The target is an SCP2 domain-containing protein from Alphaproteobacteria: MTGNLPQGSLAWFDMVGDEIVKAAAQLGLPRGLRMSIIERYIDGAELENEFCQGLRVDVDDGALACRTGVGADEAADVVIEVTGPTARRLNLLFSADPIYRRTLAEAVARGELRVSGDLGPLAPILDMAHDGIVRRTI

The starting design is a 63-residue minibinder: ERPKMPREFLESLLEIAIEELEEAEAAGASPEDIEELREIAEPLYEILAEEYGPKGYYRRFRR

Here is the predicted structure of the unmutated complex.
Amino acid sequence: MTGNLPQGSLAWFDMVGDEIVKAAAQLGLPRGLRMSIIERYIDGAELENEFCQGLRVDVDDGALACRTGVGADEAADVVIEVTGPTARRLNLLFSADPIYRRTLAEAVARGELRVSGDLGPLAPILDMAHDGIVRRTI
Amino acid sequence: ERPKMPREFLESLLEIAIEELEEAEAAGASPEDIEELREIAEPLYEILAEEYGPKGYYRRFRR
Repeated sequence: MTGNLPQGSLAWFDMVGDEIVKAAAQLGLPRGLRMSIIERYIDGAELENEFCQGLRVDVDDGALACRTGVGADEAADVVIEVTGPTARRLNLLFSADPIYRRTLAEAVARGELRVSGDLGPLAPILDMAHDGIVRRTI
Repeated sequence: ERPKMPREFLESLLEIAIEELEEAEAAGASPEDIEELREIAEPLYEILAEEYGPKGYYRRFRR
């Protein structure tokens, strides 16, 4: 049985946020953490909610909230910029797959993925969420 | 004028790319395969060098 969602749709980004919330609940958030993260598709289209393809995560002292969609120039402490096709390739690969890390290296080398800011405080949560996202993506 | 990518992130990706290149060289991979792997590693090194300065352990790609 598949509950897979088309990548890049509003429903797909809602699922991404759900997986992040679930991973945070399972692993726990670092005490006192306050940060914001945006993932934005470089070539992203407008979603039905009038934001562009992407999502925003806010963490404030034990609480994590996600918003589907981002503004084209919206700022955050951490900004992940990725092309739609590269995001698709990455979301077909589980994090433990050696091809996943090679695909990340290729994407950065080609300018198809950029990360600014320090993901470190949330990295375990984002890694767990990534694998959940892969299970639910077509 | 973009903010820098984190040093550790770039270093980990470059290490992966160099490891694959070294494995292919040791296995006697074709010149074409070696060049493809180099085309991943070299831009990562260039980004690191531009943003953080060259490092001795990256010297195989210094100009």

The target site has a helical part, with nonpolar Pro98, Leu104, Ala105, Val108 and Ala109 alongside charged Arg101, Arg102 and Glu106. It continues through a strand, Leu113 to Ser116, to Gly117 in a loop. The binder meets it with an N-terminal loop and two helices. Below, residues numbered up to 63 are the binder's and higher numbers are the target's. All structures and outcomes are computed predictions, with no binding measured.

## Mutant 1

With Ile16Val + Glu20Asn + Ile40Val, predicted binding holds about steady. Each valine is one carbon smaller than isoleucine but keeps the same partners: target Arg101 for Val16, and Ala105 and Glu106 for Val40. Neutral Asn20 gives up the salt bridge to Arg102, suggesting that this charge pair is dispensable. The starting design remains the running best.

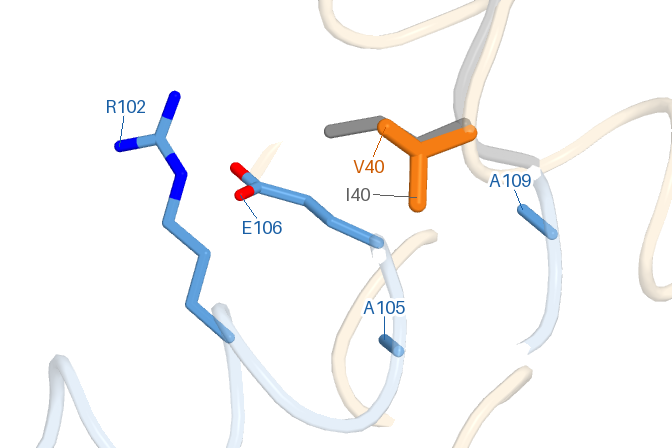
Ile40Val near target Arg102, Ala105, Glu106 and Ala109, with the old side chain gray, the new one orange and target residues blue. Here and below, any dashes link polar atoms that lie close in one sampled model; the text goes by what most predictions agree on, which may be fewer bonds.

## Mutant 2

The Arg2Tyr + Lys4Gly + Phe9Leu + Leu37Gln variant's engagement with the target likely fades sharply. No reliable bound structure emerges, so we can reason only from the old contacts. Arg2 lies against target Arg114, and Phe9 covers Val108 and Val115. Leucine may cover those valines less fully, while glycine could slacken the loop.

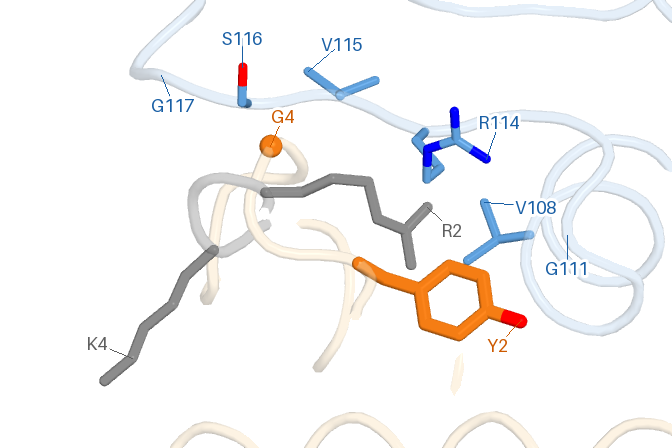
Arg2Tyr and Lys4Gly overlaid on the earlier pose, near target Val108 and Arg114 to Gly117.

## Mutant 3

In comparison to the running best, the binder carrying Ile16Glu + Ile40Arg + Pro43Asp + Leu44Met shows a large predicted loss of affinity. Its placement is uncertain. Ile40, Pro43 and Leu44 normally meet the patch around target Ala105 and Ala109. Alanine cannot compensate a buried charge, so Arg40 and Asp43 are plausible culprits.

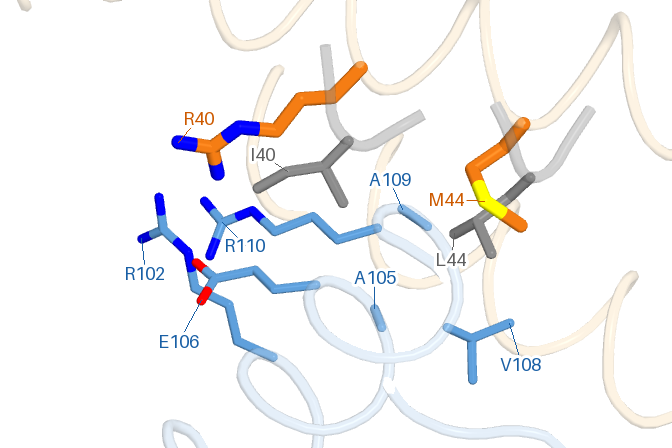
Ile40Arg and Leu44Met overlaid on the earlier pose, near target Ala105, Glu106, Val108 and Ala109.

## Mutant 4

With the running best as the baseline, Lys4Pro + Glu20Phe + Gly56Glu raises predicted affinity. Phe20 trades the salt bridge to target Arg102 for packing against that residue and Pro98, surfaces that suit an aromatic ring. Binder Glu19 gains a salt bridge to Arg101, while Leu44 loses contact with Ala105.

Pro4 only brushes the strand but may stiffen the loop, and Glu56 has no lasting target contact. The credit cannot be divided, and all three mutations enter the running best.

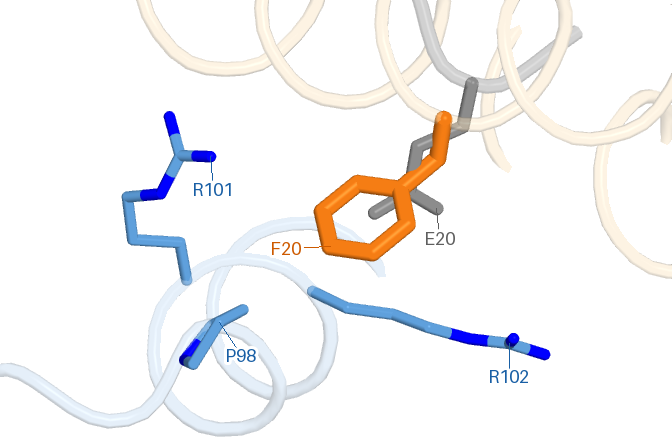
Glu20Phe beside target Pro98, Arg101 and Arg102.

## Mutant 5

The Arg2Gln + Pro3Met + Phe9Leu + Leu13Met variant's predicted binding falls far below the running best. No dependable pose is found. In the running best, Arg2 pairs with target Glu81, Pro3 makes a backbone hydrogen bond to Arg114, and Phe9 and Leu13 share Val108. Loop and helix contacts are probably disturbed together.

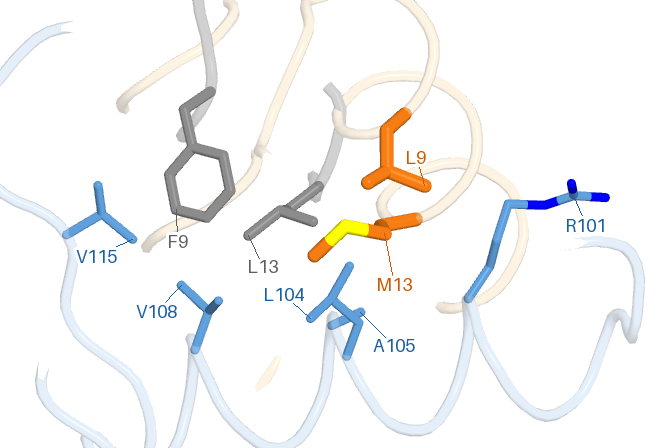
Leu13Met and Phe9Leu near target Leu104, Ala105, Val108 and Val115.

## Mutant 6

Once Pro3Phe + Glu19His + Glu51Gln is made, the binder is expected to grip the target far more loosely than the running best does. The complex cannot be placed with confidence. Phe3 lacks proline's backbone constraint, which may support the hydrogen bond to target Arg114. His19 removes the negative charge facing Arg101, and Glu51 had no stable contact to lose.

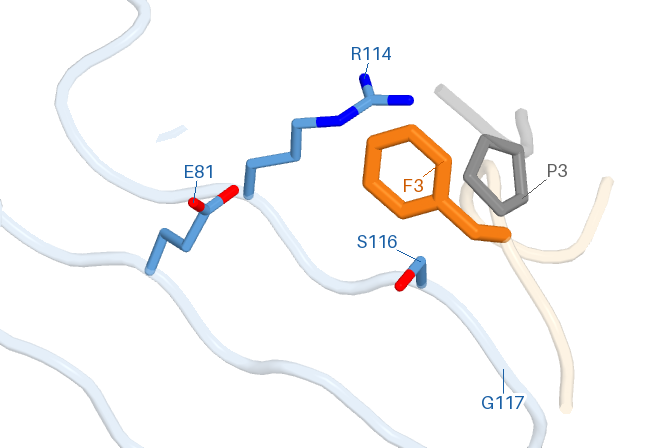
Pro3Phe overlaid on the earlier pose, near target Glu81, Arg114, Ser116 and Gly117.

## Mutant 7

With Pro4Lys + Leu10Phe + Glu19Lys, predicted binding weakens greatly. There is no convincing pose to inspect. Lys19 puts a positive charge where glutamate paired with target Arg101, so repulsion is a reasonable guess. Phe10 adds bulk where leucine only grazed Val108, and Lys4 restores the starting residue.

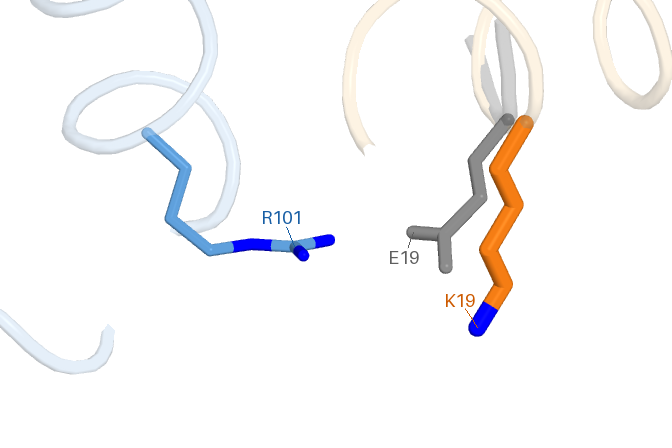
Glu19Lys overlaid on the earlier pose, beside target Arg101.

## Mutant 8

The Pro3Val + Leu10Met + Ile40Tyr variant's engagement with the target likely drops steeply. Its bound geometry is unresolved. Ile40 sits against target Arg102, Ala105 and Glu106, and a space that accepts valine may be too tight for tyrosine. Losing Pro3 could matter just as much.

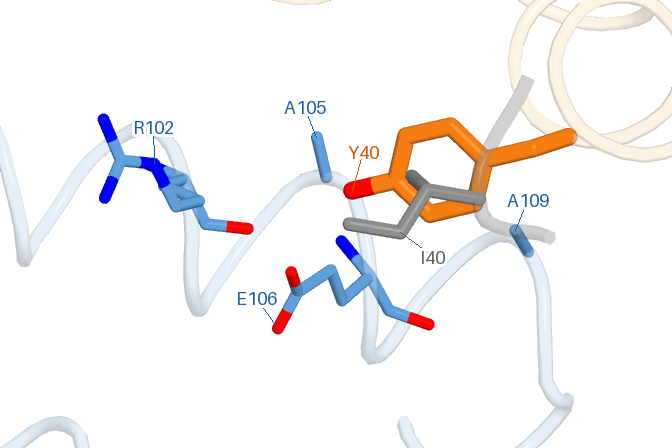
Ile40Tyr near target Arg102, Ala105, Glu106 and Ala109.

## Mutant 9

In comparison to the running best, the binder carrying Arg2Tyr + Leu13Lys + Leu44Gln shows a severe predicted loss of affinity. No trustworthy complex results. The two leucines together cover target Leu104, Ala105, Val108 and Ala109. Polar replacements would have to shed water there without finding side-chain partners, and Tyr2 cannot form the salt bridge to Glu81.

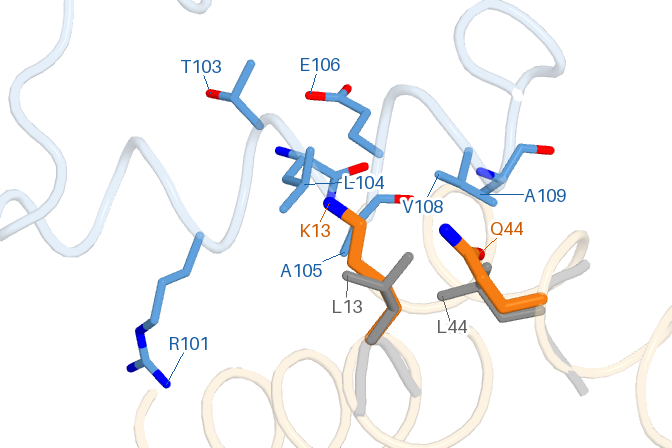
Leu13Lys and Leu44Gln overlaid on the earlier pose, near target Leu104, Ala105, Val108 and Ala109.

## Mutant 10

With the running best as the baseline, Leu13Phe + Leu37Ile + Leu44His + Ile47Val lowers predicted affinity drastically. The binder's position is left uncertain. Rings replace both leucines beside target Val108, and histidine is also polar. Ile37 and Val47 reshape side chains near Arg102 and Val108, so several packing defects may add up.

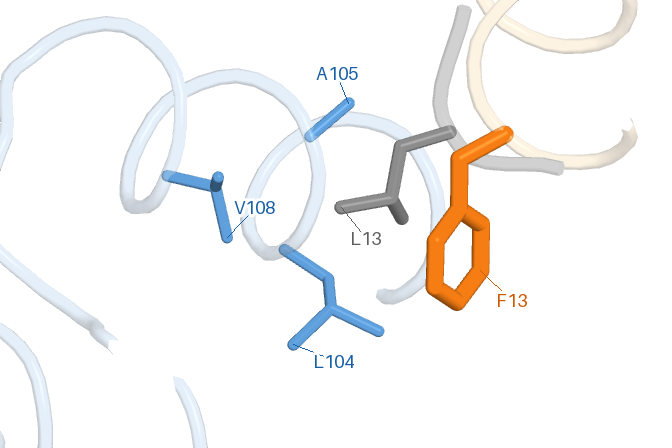
Leu13Phe overlaid on the earlier pose, near target Leu104, Ala105 and Val108.

## Mutant 11

The Arg2Glu + Met5Ile + Phe9Leu variant's predicted binding badly underperforms the running best. It yields no reliable pose. Glu2 might attract target Arg114, but it would also face Glu81, formerly the partner of Arg2. Branched Ile5 may not reach Val108 and Arg114 as methionine does. Phe9Leu again comes with a change at position 2, so their effects stay entangled.

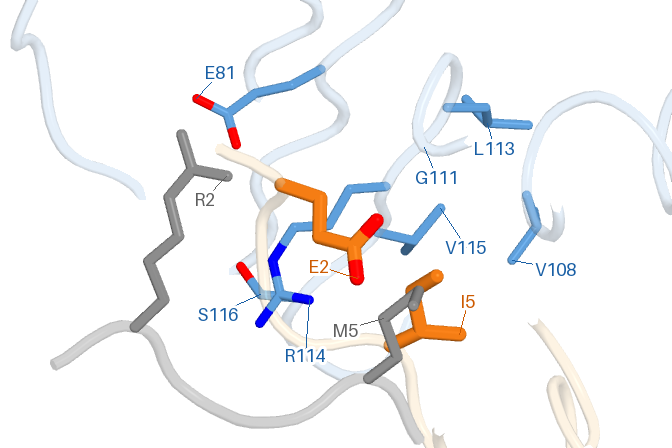
Arg2Glu and Met5Ile overlaid on the earlier pose, near target Glu81, Val108 and Arg114.

## Mutant 12

Once Arg2Val + Glu39Tyr + Leu44Trp is made, the binder is predicted to hold the target much more loosely than the running best does. No clear binding mode remains. Tryptophan is hydrophobic but may not fit where Leu44 meets target Val108 and Ala109. Val2 lacks arginine's reach and charge, while Tyr39 replaces a residue that only skims Ala109.

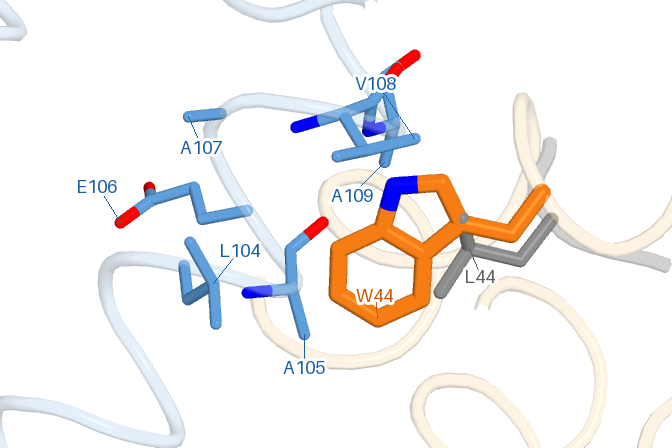
Leu44Trp overlaid on the earlier pose, near target Ala105, Val108 and Ala109.

## Mutant 13

With Ser12Val + Tyr52His + Arg62Leu, predicted binding improves. None of these positions touches the target consistently, before or after, so direct contacts do not explain the gain. A small shift in helix packing is possible: binder Leu44 regains target Ala105, Glu51 forms a salt bridge with Arg114, and Arg2 loses its bridge to Glu81. This mutant becomes the running best.

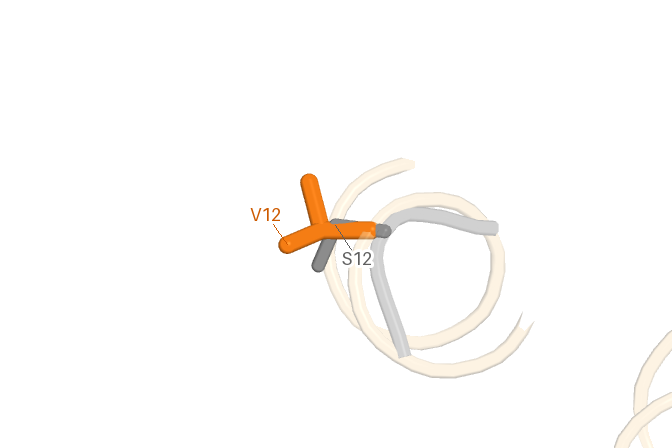
Ser12Val, with no target residue close enough to be drawn.

## Mutant 14

The Glu1Ser + Glu8Ala + Ile16Glu + Pro43Gly variant's engagement with the target likely intensifies. Glu16 turns simple packing against target Arg101 into a salt bridge, taking over from Glu19. Ile16Glu also appeared in mutant 3, so that loss probably came from its companions or the different background.

Gly43 has little contact with Ala109, and binder Ile47 now reaches that alanine. Phe20 shifts from Pro98 to Arg101, and Leu37 replaces Ile40 against Arg102. Ser1 and Ala8 make no lasting target contact. All four mutations are carried forward, with none isolated as the cause.

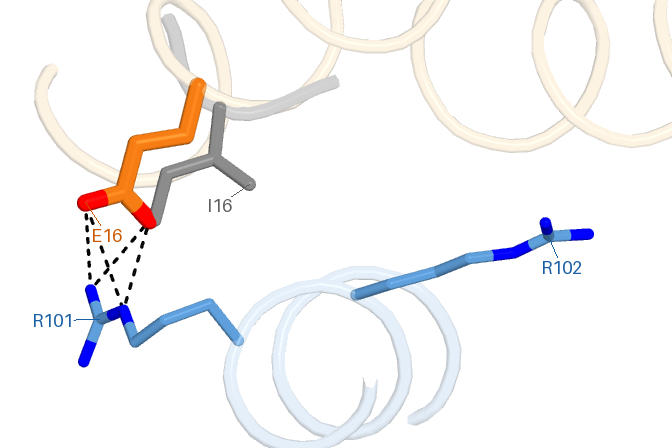
Ile16Glu beside target Arg101 and Arg102.

## Mutant 15

In comparison to the running best, the binder carrying Pro4Phe + Pro6Gln + Gly43Asn shows a predicted loss of affinity. Phe4 stays peripheral, Gln6 gains target Gly117 and Asp118, and Asn43 meets Ala109. Binder Glu36 pairs with Arg110 but also nears the like-charged Glu106.

Meanwhile Leu13 loses Leu104 and Ile47 loses Ala109. The new edge contacts apparently fail to repay lost nonpolar packing, and removing two prolines may loosen the loop.

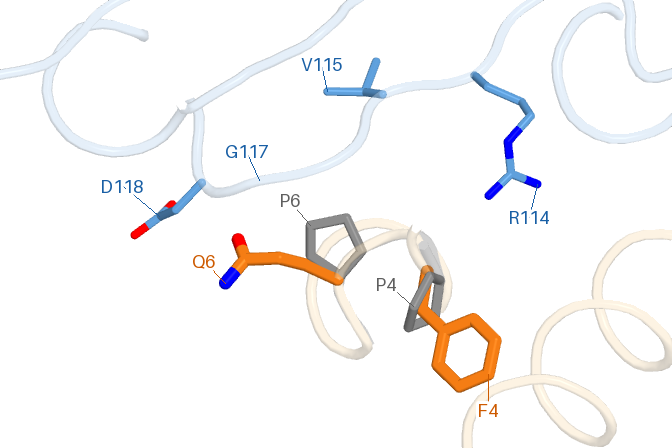
Pro6Gln and Pro4Phe near target Arg114, Val115, Gly117 and Asp118.

## Mutant 16

With the running best as the baseline, Pro4Ala + Leu13Phe + Glu51Asp lowers predicted affinity. Phe13 keeps leucine's partners, target Leu104, Ala105 and Val108, so a ring can be accommodated here. Asp51 loses the salt bridge to Arg114, presumably because it is one carbon shorter. That loss and a more flexible loop at Ala4 could both contribute.

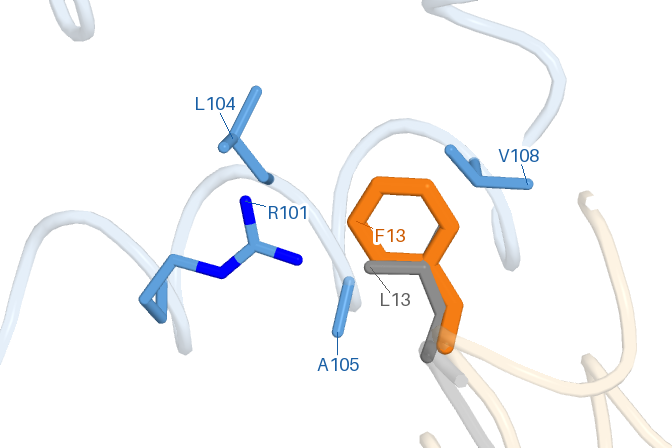
Leu13Phe near target Arg101, Leu104, Ala105 and Val108.

## Mutant 17

The Pro4Gln + Met5Asp + Phe20Tyr variant's predicted binding trails the running best by a wide margin. Asp5 loses methionine's contacts with target Val108, Arg114 and Val115, as might be expected of a short, charged group on a largely nonpolar surface. The loop seems to peel away: Gln4 leaves the strand, and Pro3 loses both Ser116 and its hydrogen bond to Arg114. Tyr20 keeps Arg102 but lets go of Arg101.

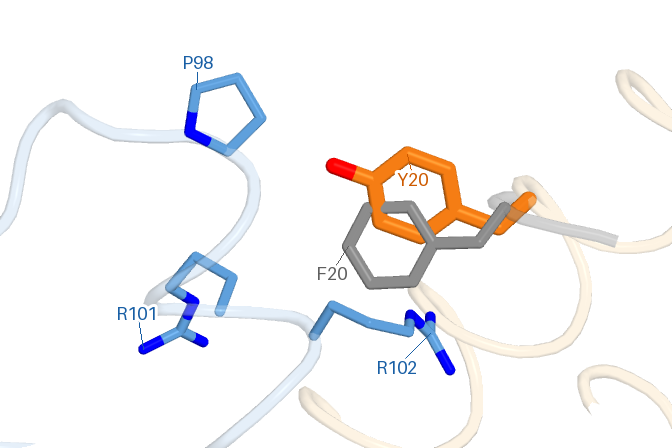
Phe20Tyr beside target Pro98, Arg101 and Arg102.

## Mutant 18

Once Arg2Glu + Pro3Trp + Gly43Phe is made, the binder is expected to grip the target far less tightly than the running best does. The pose is too uncertain to read. Trp3 may disrupt the loop's fit against target Arg114 and Ser116, and Phe43 may crowd Ala109. Any attraction between Glu2 and Arg114 appears insufficient to compensate.

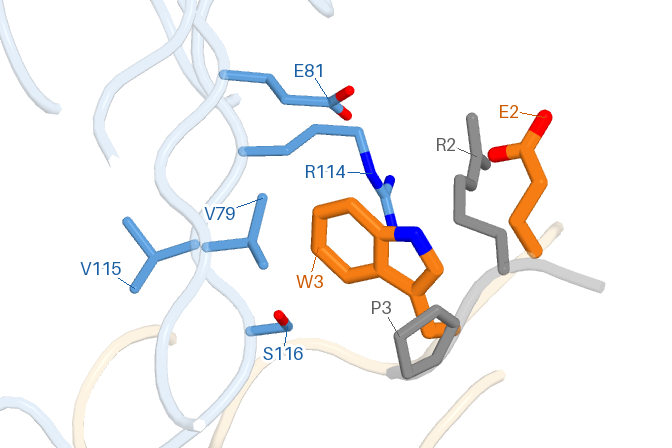
Pro3Trp and Arg2Glu overlaid on the earlier pose, near target Glu81, Arg114 and Ser116.

## What the target wants

The overall best is mutant 14, which also inherits the mutations of mutants 4 and 13. Its modelled interface is confident, and its predicted binding is far better than that of the starting design.

Its sequence is: SRPPMPRAFLEVLLEEAIEFLEEAEAAGASPEDIEELREIAEGLYEILAEEHGPKEYYRRFLR

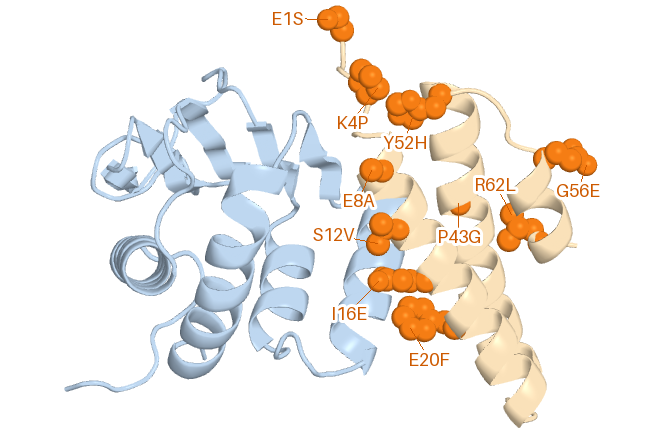
The final complex, with the target pale blue, the binder pale orange and side chains that differ from the start shown as orange spheres.

Since mutations always came in groups, each preference is an inference. The predictions favor a nonpolar center, with binder Met5, Phe9, Leu13, Ile40, Leu44 and Ile47 covering target Leu104, Ala105, Val108, Ala109 and Val115. Moderate aliphatic side chains suit positions 40 and 44, and glycine at 43 may leave room for close approach.

Around that center, the predictions favor glutamates that reach the target's arginines: Glu16 to Arg101, Glu36 to Arg102 and Glu51 to Arg114. Phe20 lies against Arg101 and Arg102, with Leu37 also meeting the latter. Along the strand, they favor keeping Arg2, Pro3 and Pro4, with the Pro3 backbone bonded to Arg114. Arg2 sits near a like charge, yet every mutant replacing it fares much worse.

The predictions disfavor charged or polar groups in the nonpolar center, large rings at 40, 43 or 44, a positive charge facing Arg101, and loop changes that pull the binder away from the strand.